# Editing a minibinder against an RsbRD N-terminal domain protein

The target is the RsbT co-antagonist protein RsbRD N-terminal domain-containing protein from Desulfovibrionaceae.

Target sequence: MSLVQKLSERKEDLTAKWYDLVLSSYPKETQEVWRSNKDQFTNPVGVTIKKVTGELFDLILEWKSADDLAKSLEELIKIRTVQDFAPSKALSFVFLFKKLLRDEFMEELKKEGKLDELLAFEARIDNLGLIAFDIYTKNRDLIAQMRIEEVKRSHHMLLRRVNKIEDASAKGAGQV

Starting binder sequence: SSVLAVMYRLFRGFKQGKLTVDEVLDKAEKYAYEEANEEDKKKILKIVSKMREAKKKIKDPDVLANLFIIFALNA

A model of the two together, with the target as the first chain:
Amino acid sequence: MSLVQKLSERKEDLTAKWYDLVLSSYPKETQEVWRSNKDQFTNPVGVTIKKVTGELFDLILEWKSADDLAKSLEELIKIRTVQDFAPSKALSFVFLFKKLLRDEFMEELKKEGKLDELLAFEARIDNLGLIAFDIYTKNRDLIAQMRIEEVKRSHHMLLRRVNKIEDASAKGAGQV
Amino acid sequence: SSVLAVMYRLFRGFKQGKLTVDEVLDKAEKYAYEEANEEDKKKILKIVSKMREAKKKIKDPDVLANLFIIFALNA
């Protein structure tokens, strides 16, 4: 049985484990709240992690569309970026998937003489990590740009307030 | 967006221990009335409203702050 077939047969189990690994990057109290709450409105994080791990699992097995992979990755990465995660923590979920597959399949595939299938599949995950890095960098750059523009607007507003104070002081001297 | 930029600044204030969740919401509302254009004001007040509803069910300030910034991201 090929590794791809083995993965497809265990999708529900493996995606559930991957979901738990991604949640482990949050405090324990937060994990419990997000695991139990399925309402997208009050728990967009937990819902997104579940959605993205399920989608990426299929997309990695198919390995057909870099655009679909990037779109799915960005749904989670944009959230982790605005949560102000460092890149190592924001992107760790990709490499946690590689670790999961090693833990689940390395001994079995080694015995079957199919370790090359695992190594080839890990190359997909490594490429996914590179795509994830590009997405994280883009999102951090966008946040940095927005912060720069906000500082510029605040500086402009401060100058307008100074001008109003000077004008009010001049008019206040003549006011009765 | 300018909404996300301002809300992110307030979120960082919470993460740095300088602001409570209540102070984040109060400052967001004040910005909406005093500095934001009409389109941004509507978005920010909607975020604040959603957060006040969420606070009825969620007490953990870290969970609330994460929710705040995600509402801003999706605004």

All structures and all effects of edits described here come from computational prediction, not from measurement.

## Step 1: R9V

Arg9, in the binder's first helix, forms a salt bridge with target Glu150. With valine in its place, predicted affinity is lower, and the starting sequence remains the working design. Val9 still touches Glu150, but binder Ala5 and Val6 no longer do, and binder Tyr8 leaves target Val82. A short, nonpolar side chain probably suits this acidic neighbor less well and loosens the surrounding packing.

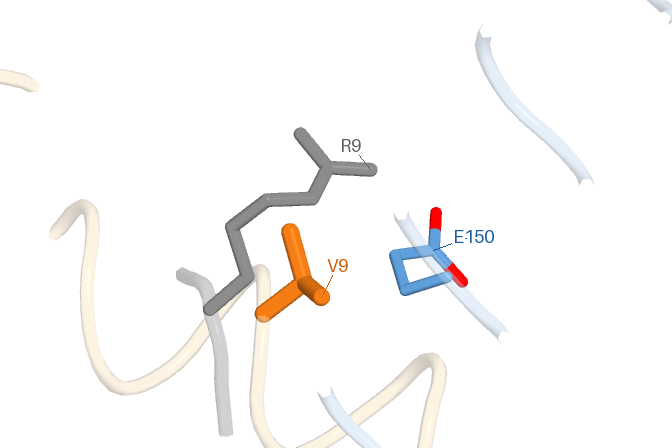
R9V beside target Glu150, with the old side chain in gray, the new one in orange and the target in blue. The close-ups each come from a single predicted structure, whose polar contacts are dashed; the description keeps to bonds found in a majority of the models.

## Step 2: L67N

Leu67, in binder helix 4, rests against target Thr42 and Pro44. The asparagine variant is a better predicted binder and becomes the working design. Asn67 hydrogen-bonds to the Thr42 backbone, while binder Glu53 and Lys57 gain contacts with target Phe41 and Thr42, respectively. The exposed backbone of this target loop seems to prefer a compact, polar neighbor.

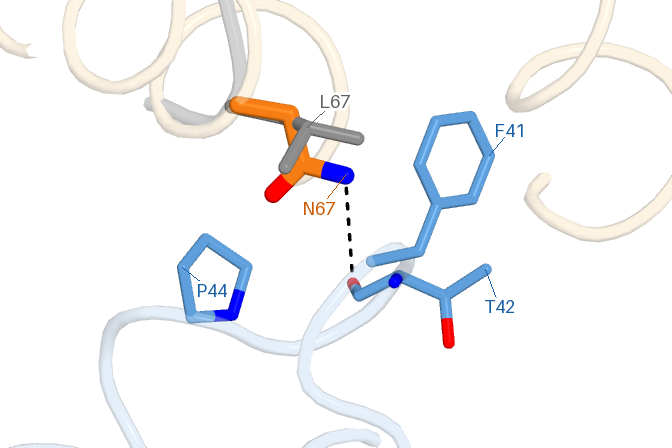
L67N with target Phe41, Thr42 and Pro44.

## Step 3: R12A

Binder Arg12, in helix 1, makes a salt bridge with target Asp84 but also lies near the positive target Arg147. Trimming it to alanine is predicted to impair binding, so arginine stays. Ala12 has no lasting contact, and binder Phe11 and Asn66 lose their packing against target Gln83 and Trp34. Binder Lys15 pairs with Asp84 instead, apparently without compensating. The original bridge probably outweighs the nearby repulsion.

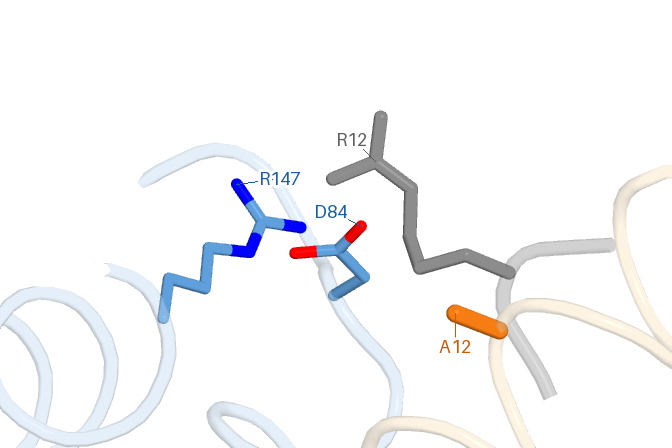
R12A with target Asp84 and Arg147.

## Step 4: A5R/N67L

Binder Ala5, in helix 1, touches target Met146, and binder Asn67 bonds to the backbone of target Thr42. The pair of edits gives a poorer predicted binder and is dropped. Arg5 still meets Met146 and Leu67 lies against target Trp34 and Pro44, but the binder shifts, and its Tyr8 and Arg12 lose their polar links to target Asp84. Step 2 suggests that leucine is partly responsible; the share of Arg5 is unknown.

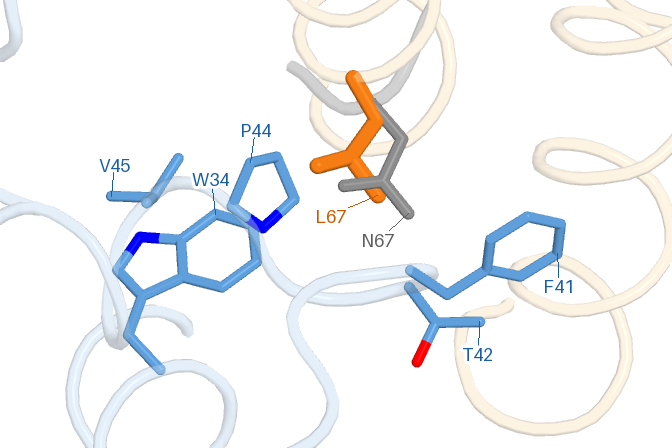
N67L with target Trp34, Phe41, Thr42, Pro44 and Val45.

## Step 5: S2R/D60N

Both positions lie in binder loops: Ser2 has no consistent partner, and Asp60 grazes target Glu29. Predicted affinity is higher, and both edits join the working design. Arg2 lies against target Arg153 despite their like charges, and binder Glu35 gains a backbone hydrogen bond with that arginine. Asn60 brushes target Glu29, Thr30 and Val33. Either the added contacts or the removal of a negative charge near Glu29 could explain the gain.

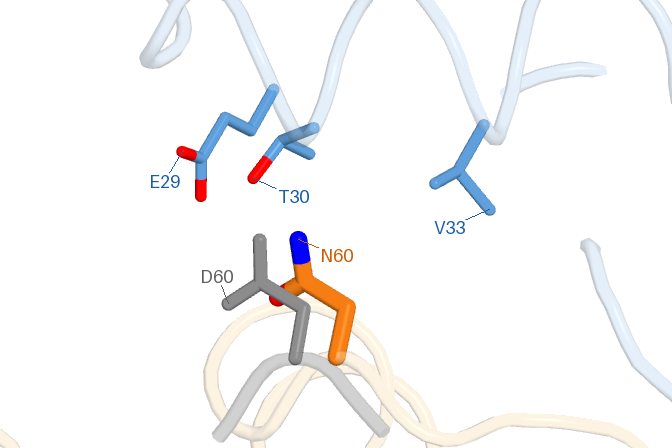
D60N with target Glu29, Thr30 and Val33.

## Step 6: F11I/I69Y

Phe11, in binder helix 1, contacts target Gln83, while Ile69, in helix 4, sits against target Val82. Together the edits are predicted to impair binding severely, and neither is kept. Ile11 loses hold of the target, whereas Tyr69 still meets Val82. Losing the ring at position 11, crowding position 69, or both may be responsible.

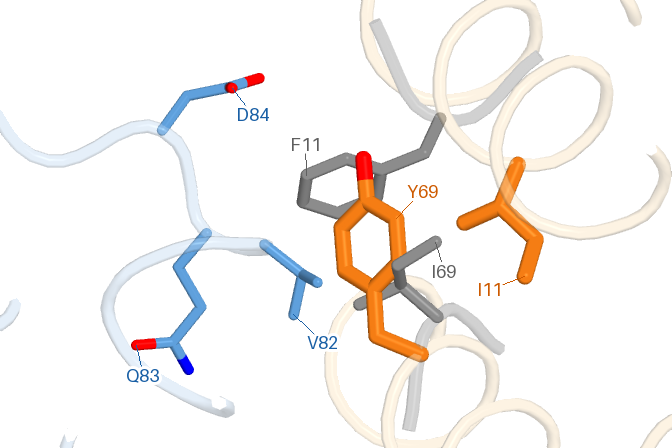
F11I/I69Y with target Val82, Gln83 and Asp84.

## Step 7: A5L/I69R

Binder Ala5 and Ile69 touch the nonpolar target residues Met146 and Val82, respectively. This variant is a far poorer predicted binder and is set aside. The modelled complex is too uncertain for its contacts to be read. A charge beside Val82 is plausibly costly, though extra bulk at position 5 may also matter.

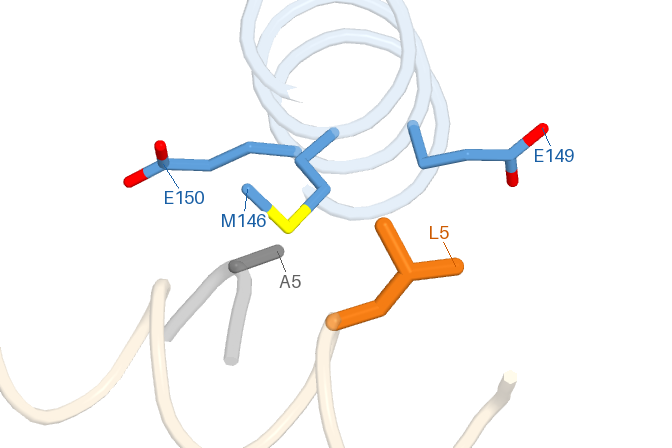
A5L with target Met146, Glu149 and Glu150.

## Step 8: K57N/I69Y

Lys57, in binder helix 3, leans on target Thr42, and binder Ile69 on target Val82. Predicted affinity is much lower, so the working design stands. No reliable placement of the binder emerges. Tyr69 now appears in two large losses with different partners, which suggests that it is too bulky, although neither step isolates it.

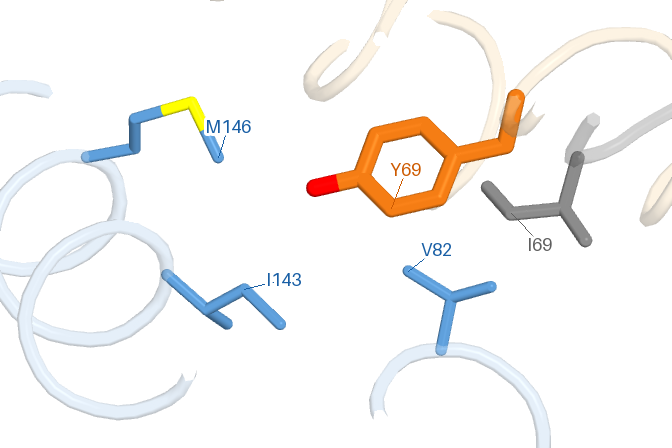
I69Y with target Val82, Ile143 and Met146.

## Step 9: I70D

Ile70, in binder helix 4, nestles against target Pro44 and Ile79. Aspartate here is predicted to impair binding and is not retained. Asp70 touches target Pro44 and Val45 but loses Ile79, and binder Asn66 loses its hydrogen bond to target Gln83. A carboxylate probably gives up favorable contact with water on entering this hydrophobic patch, and finds no opposite charge in return.

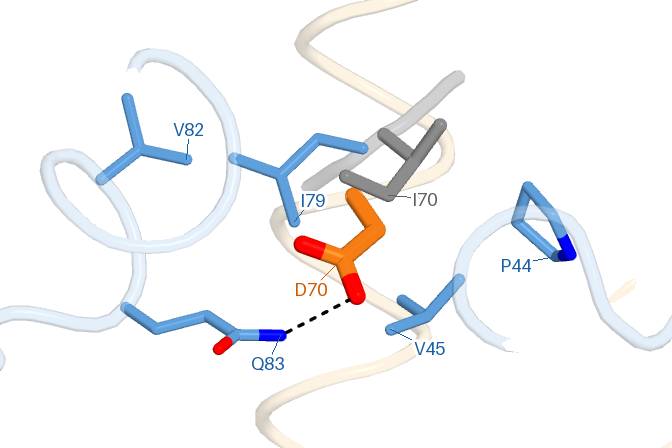
I70D with target Pro44, Val45, Ile79, Val82 and Gln83.

## Step 10: A54I/N67W

Ala54, in binder helix 3, touches target Phe41, and binder Asn67 bonds to the backbone of the same loop. Enlarging both makes a much poorer predicted binder, which is discarded. Ile54 meets target Thr42, and Trp67 spreads over target Trp34, Thr42, Asn43 and Pro44, but binder Lys50 and Glu53 lose Phe41. The added bulk may disturb how the loop sits against helix 3.

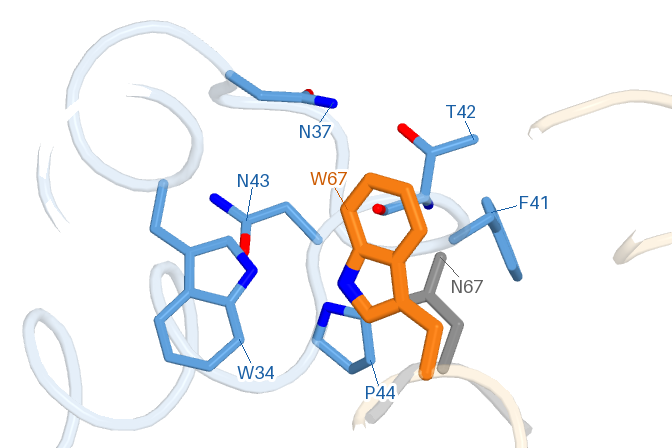
N67W with target Trp34, Asn37, Phe41, Thr42, Asn43 and Pro44.

## Step 11: V6N

Val6, in binder helix 1, lies against target Glu150. Asparagine leaves predicted affinity about the same, and valine is retained. Asn6 hydrogen-bonds to Glu150, but binder Arg9 loses its salt bridge there and binder Arg2 parts from target Arg153. One polar partner for Glu150 appears to substitute for another.

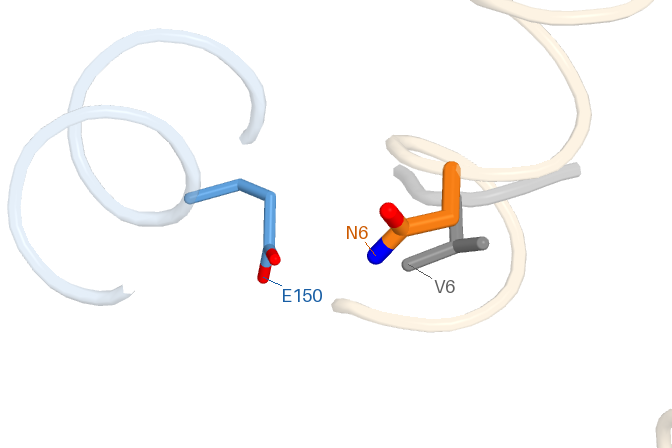
V6N with target Glu150.

## Step 12: I69L

Binder Ile69, which contacts target Val82, is exchanged for its isomer leucine. Predicted affinity is lower, so isoleucine stays. Leu69 reaches both Val82 and target Gln83, while binder Lys57 loses target Thr42 and binder Glu35 loses its bond to target Arg153. Since size and hydrophobicity hardly change, shape probably matters here: isoleucine branches closer to the backbone.

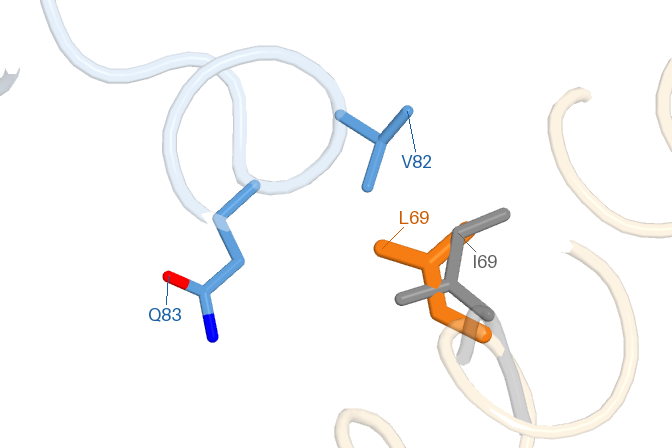
I69L with target Val82 and Gln83.

## Step 13: R9Y/L73Y

Binder Arg9 pairs with target Glu150, and Leu73, in binder helix 4, fits among target Lys78, Ile79 and Val82. The two tyrosines are predicted to impair binding greatly and are left behind. The binder's position is too doubtful to assign contacts. Removing the charge near Glu150 and overfilling the leucine's site are both possible causes.

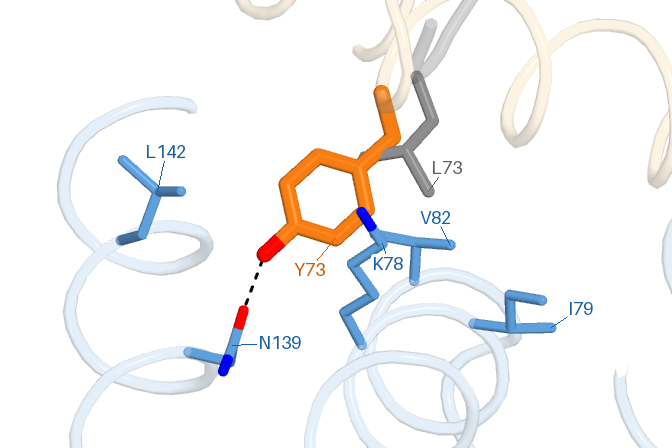
L73Y with target Lys78, Ile79, Val82, Asn139 and Leu142.

## Step 14: N60S

From its binder loop, Asn60 only skims target Glu29, Thr30 and Val33. The serine variant is an essentially equivalent predicted binder, and the working design keeps asparagine. Ser60 retains just a glancing contact with Glu29. This peripheral position seems to accept either small, neutral, polar side chain.

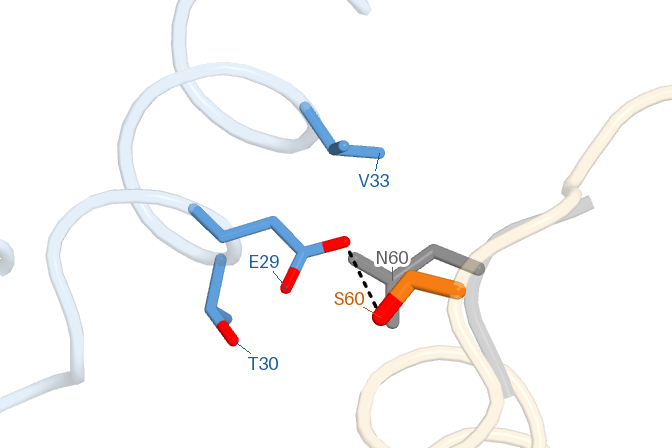
N60S with target Glu29, Thr30 and Val33.

## Step 15: I70F

Binder Ile70 contacts target Pro44 and Ile79. Phenylalanine is predicted to improve binding and enters the working design. Phe70 keeps both partners and adds target Val45 and Thr48. Elsewhere, binder Asp62 gains a hydrogen bond to target Thr30, and binder Tyr8 reaches target Met146. The larger nonpolar ring probably fills this patch more completely, consistent with the opposite result for aspartate.

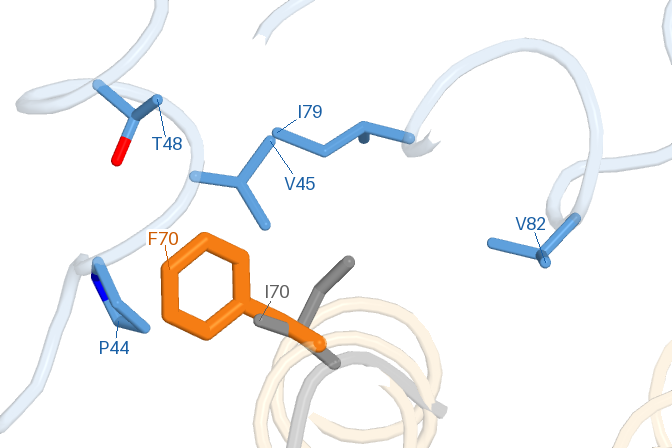
I70F with target Pro44, Val45, Thr48, Ile79 and Val82.

## Step 16: K57E

This edit reverses the charge of binder Lys57, which rests on target Thr42. Predicted binding is little changed, and lysine remains. Glu57 sits near the likewise negative target Asp39. Any repulsion appears mild, perhaps because water screens the charges.

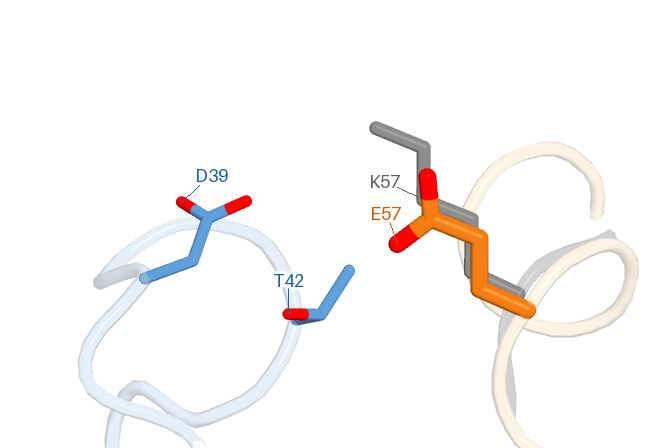
K57E with target Asp39 and Thr42.

## Step 17: M7G/N67D

Met7, in binder helix 1, has no persistent target contact, while binder Asn67 bonds to the backbone of target Thr42 and touches Pro44. Predicted affinity is higher, and both edits are adopted. Gly7 also stays clear of the target, and Asp67 only grazes target Thr42, Asn43 and Pro44. These contacts do not explain the gain, and neither edit can be credited alone.

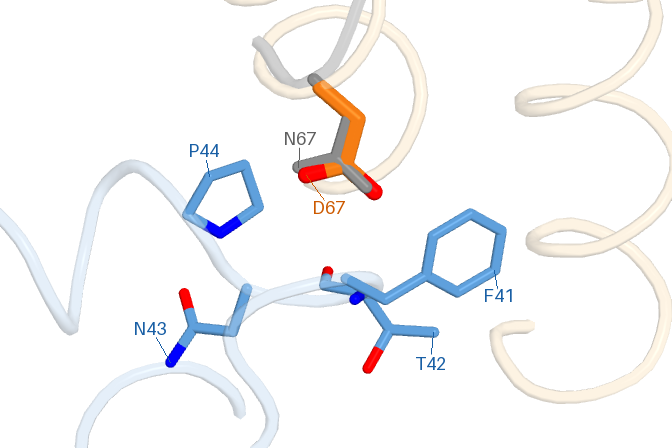
N67D with target Phe41, Thr42, Asn43 and Pro44.

## The resulting design: S2R/M7G/D60N/L67D/I70F

The best design of the series is a far better predicted binder than the start, and its interface is modelled with confidence.

Final binder sequence: SRVLAVGYRLFRGFKQGKLTVDEVLDKAEKYAYEEANEEDKKKILKIVSKMREAKKKIKNPDVLANDFIFFALNA

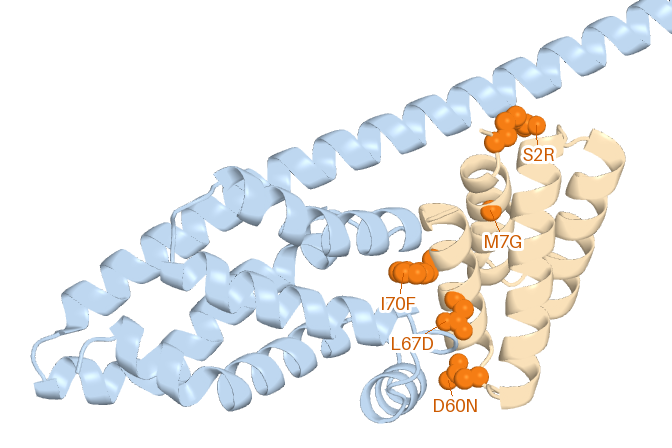
The whole final complex, with the target in pale blue, the binder in pale orange and side chains that differ from the start as orange spheres.

## What this target wants from a binder

The predictions favor a closely fitted hydrophobic face on binder helix 4. Phenylalanine at position 70 covers target Pro44, Val45 and Ile79, isoleucine at 69 meets target Val82, and leucine at 73 lies among target Lys78, Ile79 and Val82. Around that face, binder Asp62 and Asn66 hydrogen-bond to target Thr30 and Gln83. Position 67 does best with a compact polar side chain, though its hydrogen bond to the target backbone appears dispensable.

On helix 1, the favored design keeps Tyr8 and Arg12 engaged with target Asp84, Phe11 against target Gln83, and Leu4 and Ala5 against target Met146. Arginine is preferred to valine at binder position 9, although Arg2 supplies the salt bridge to target Glu150 in the final model. Binder positions 6, 57 and 60 tolerate the single edits tried.

The predictions argue against placing an acid at binder position 70, trimming Arg12, or replacing Ile69 even with leucine. Bulkier residues at positions 5, 54, 67 and 73 also accompany lower predicted affinity, but only in paired edits, so their individual effects remain uncertain.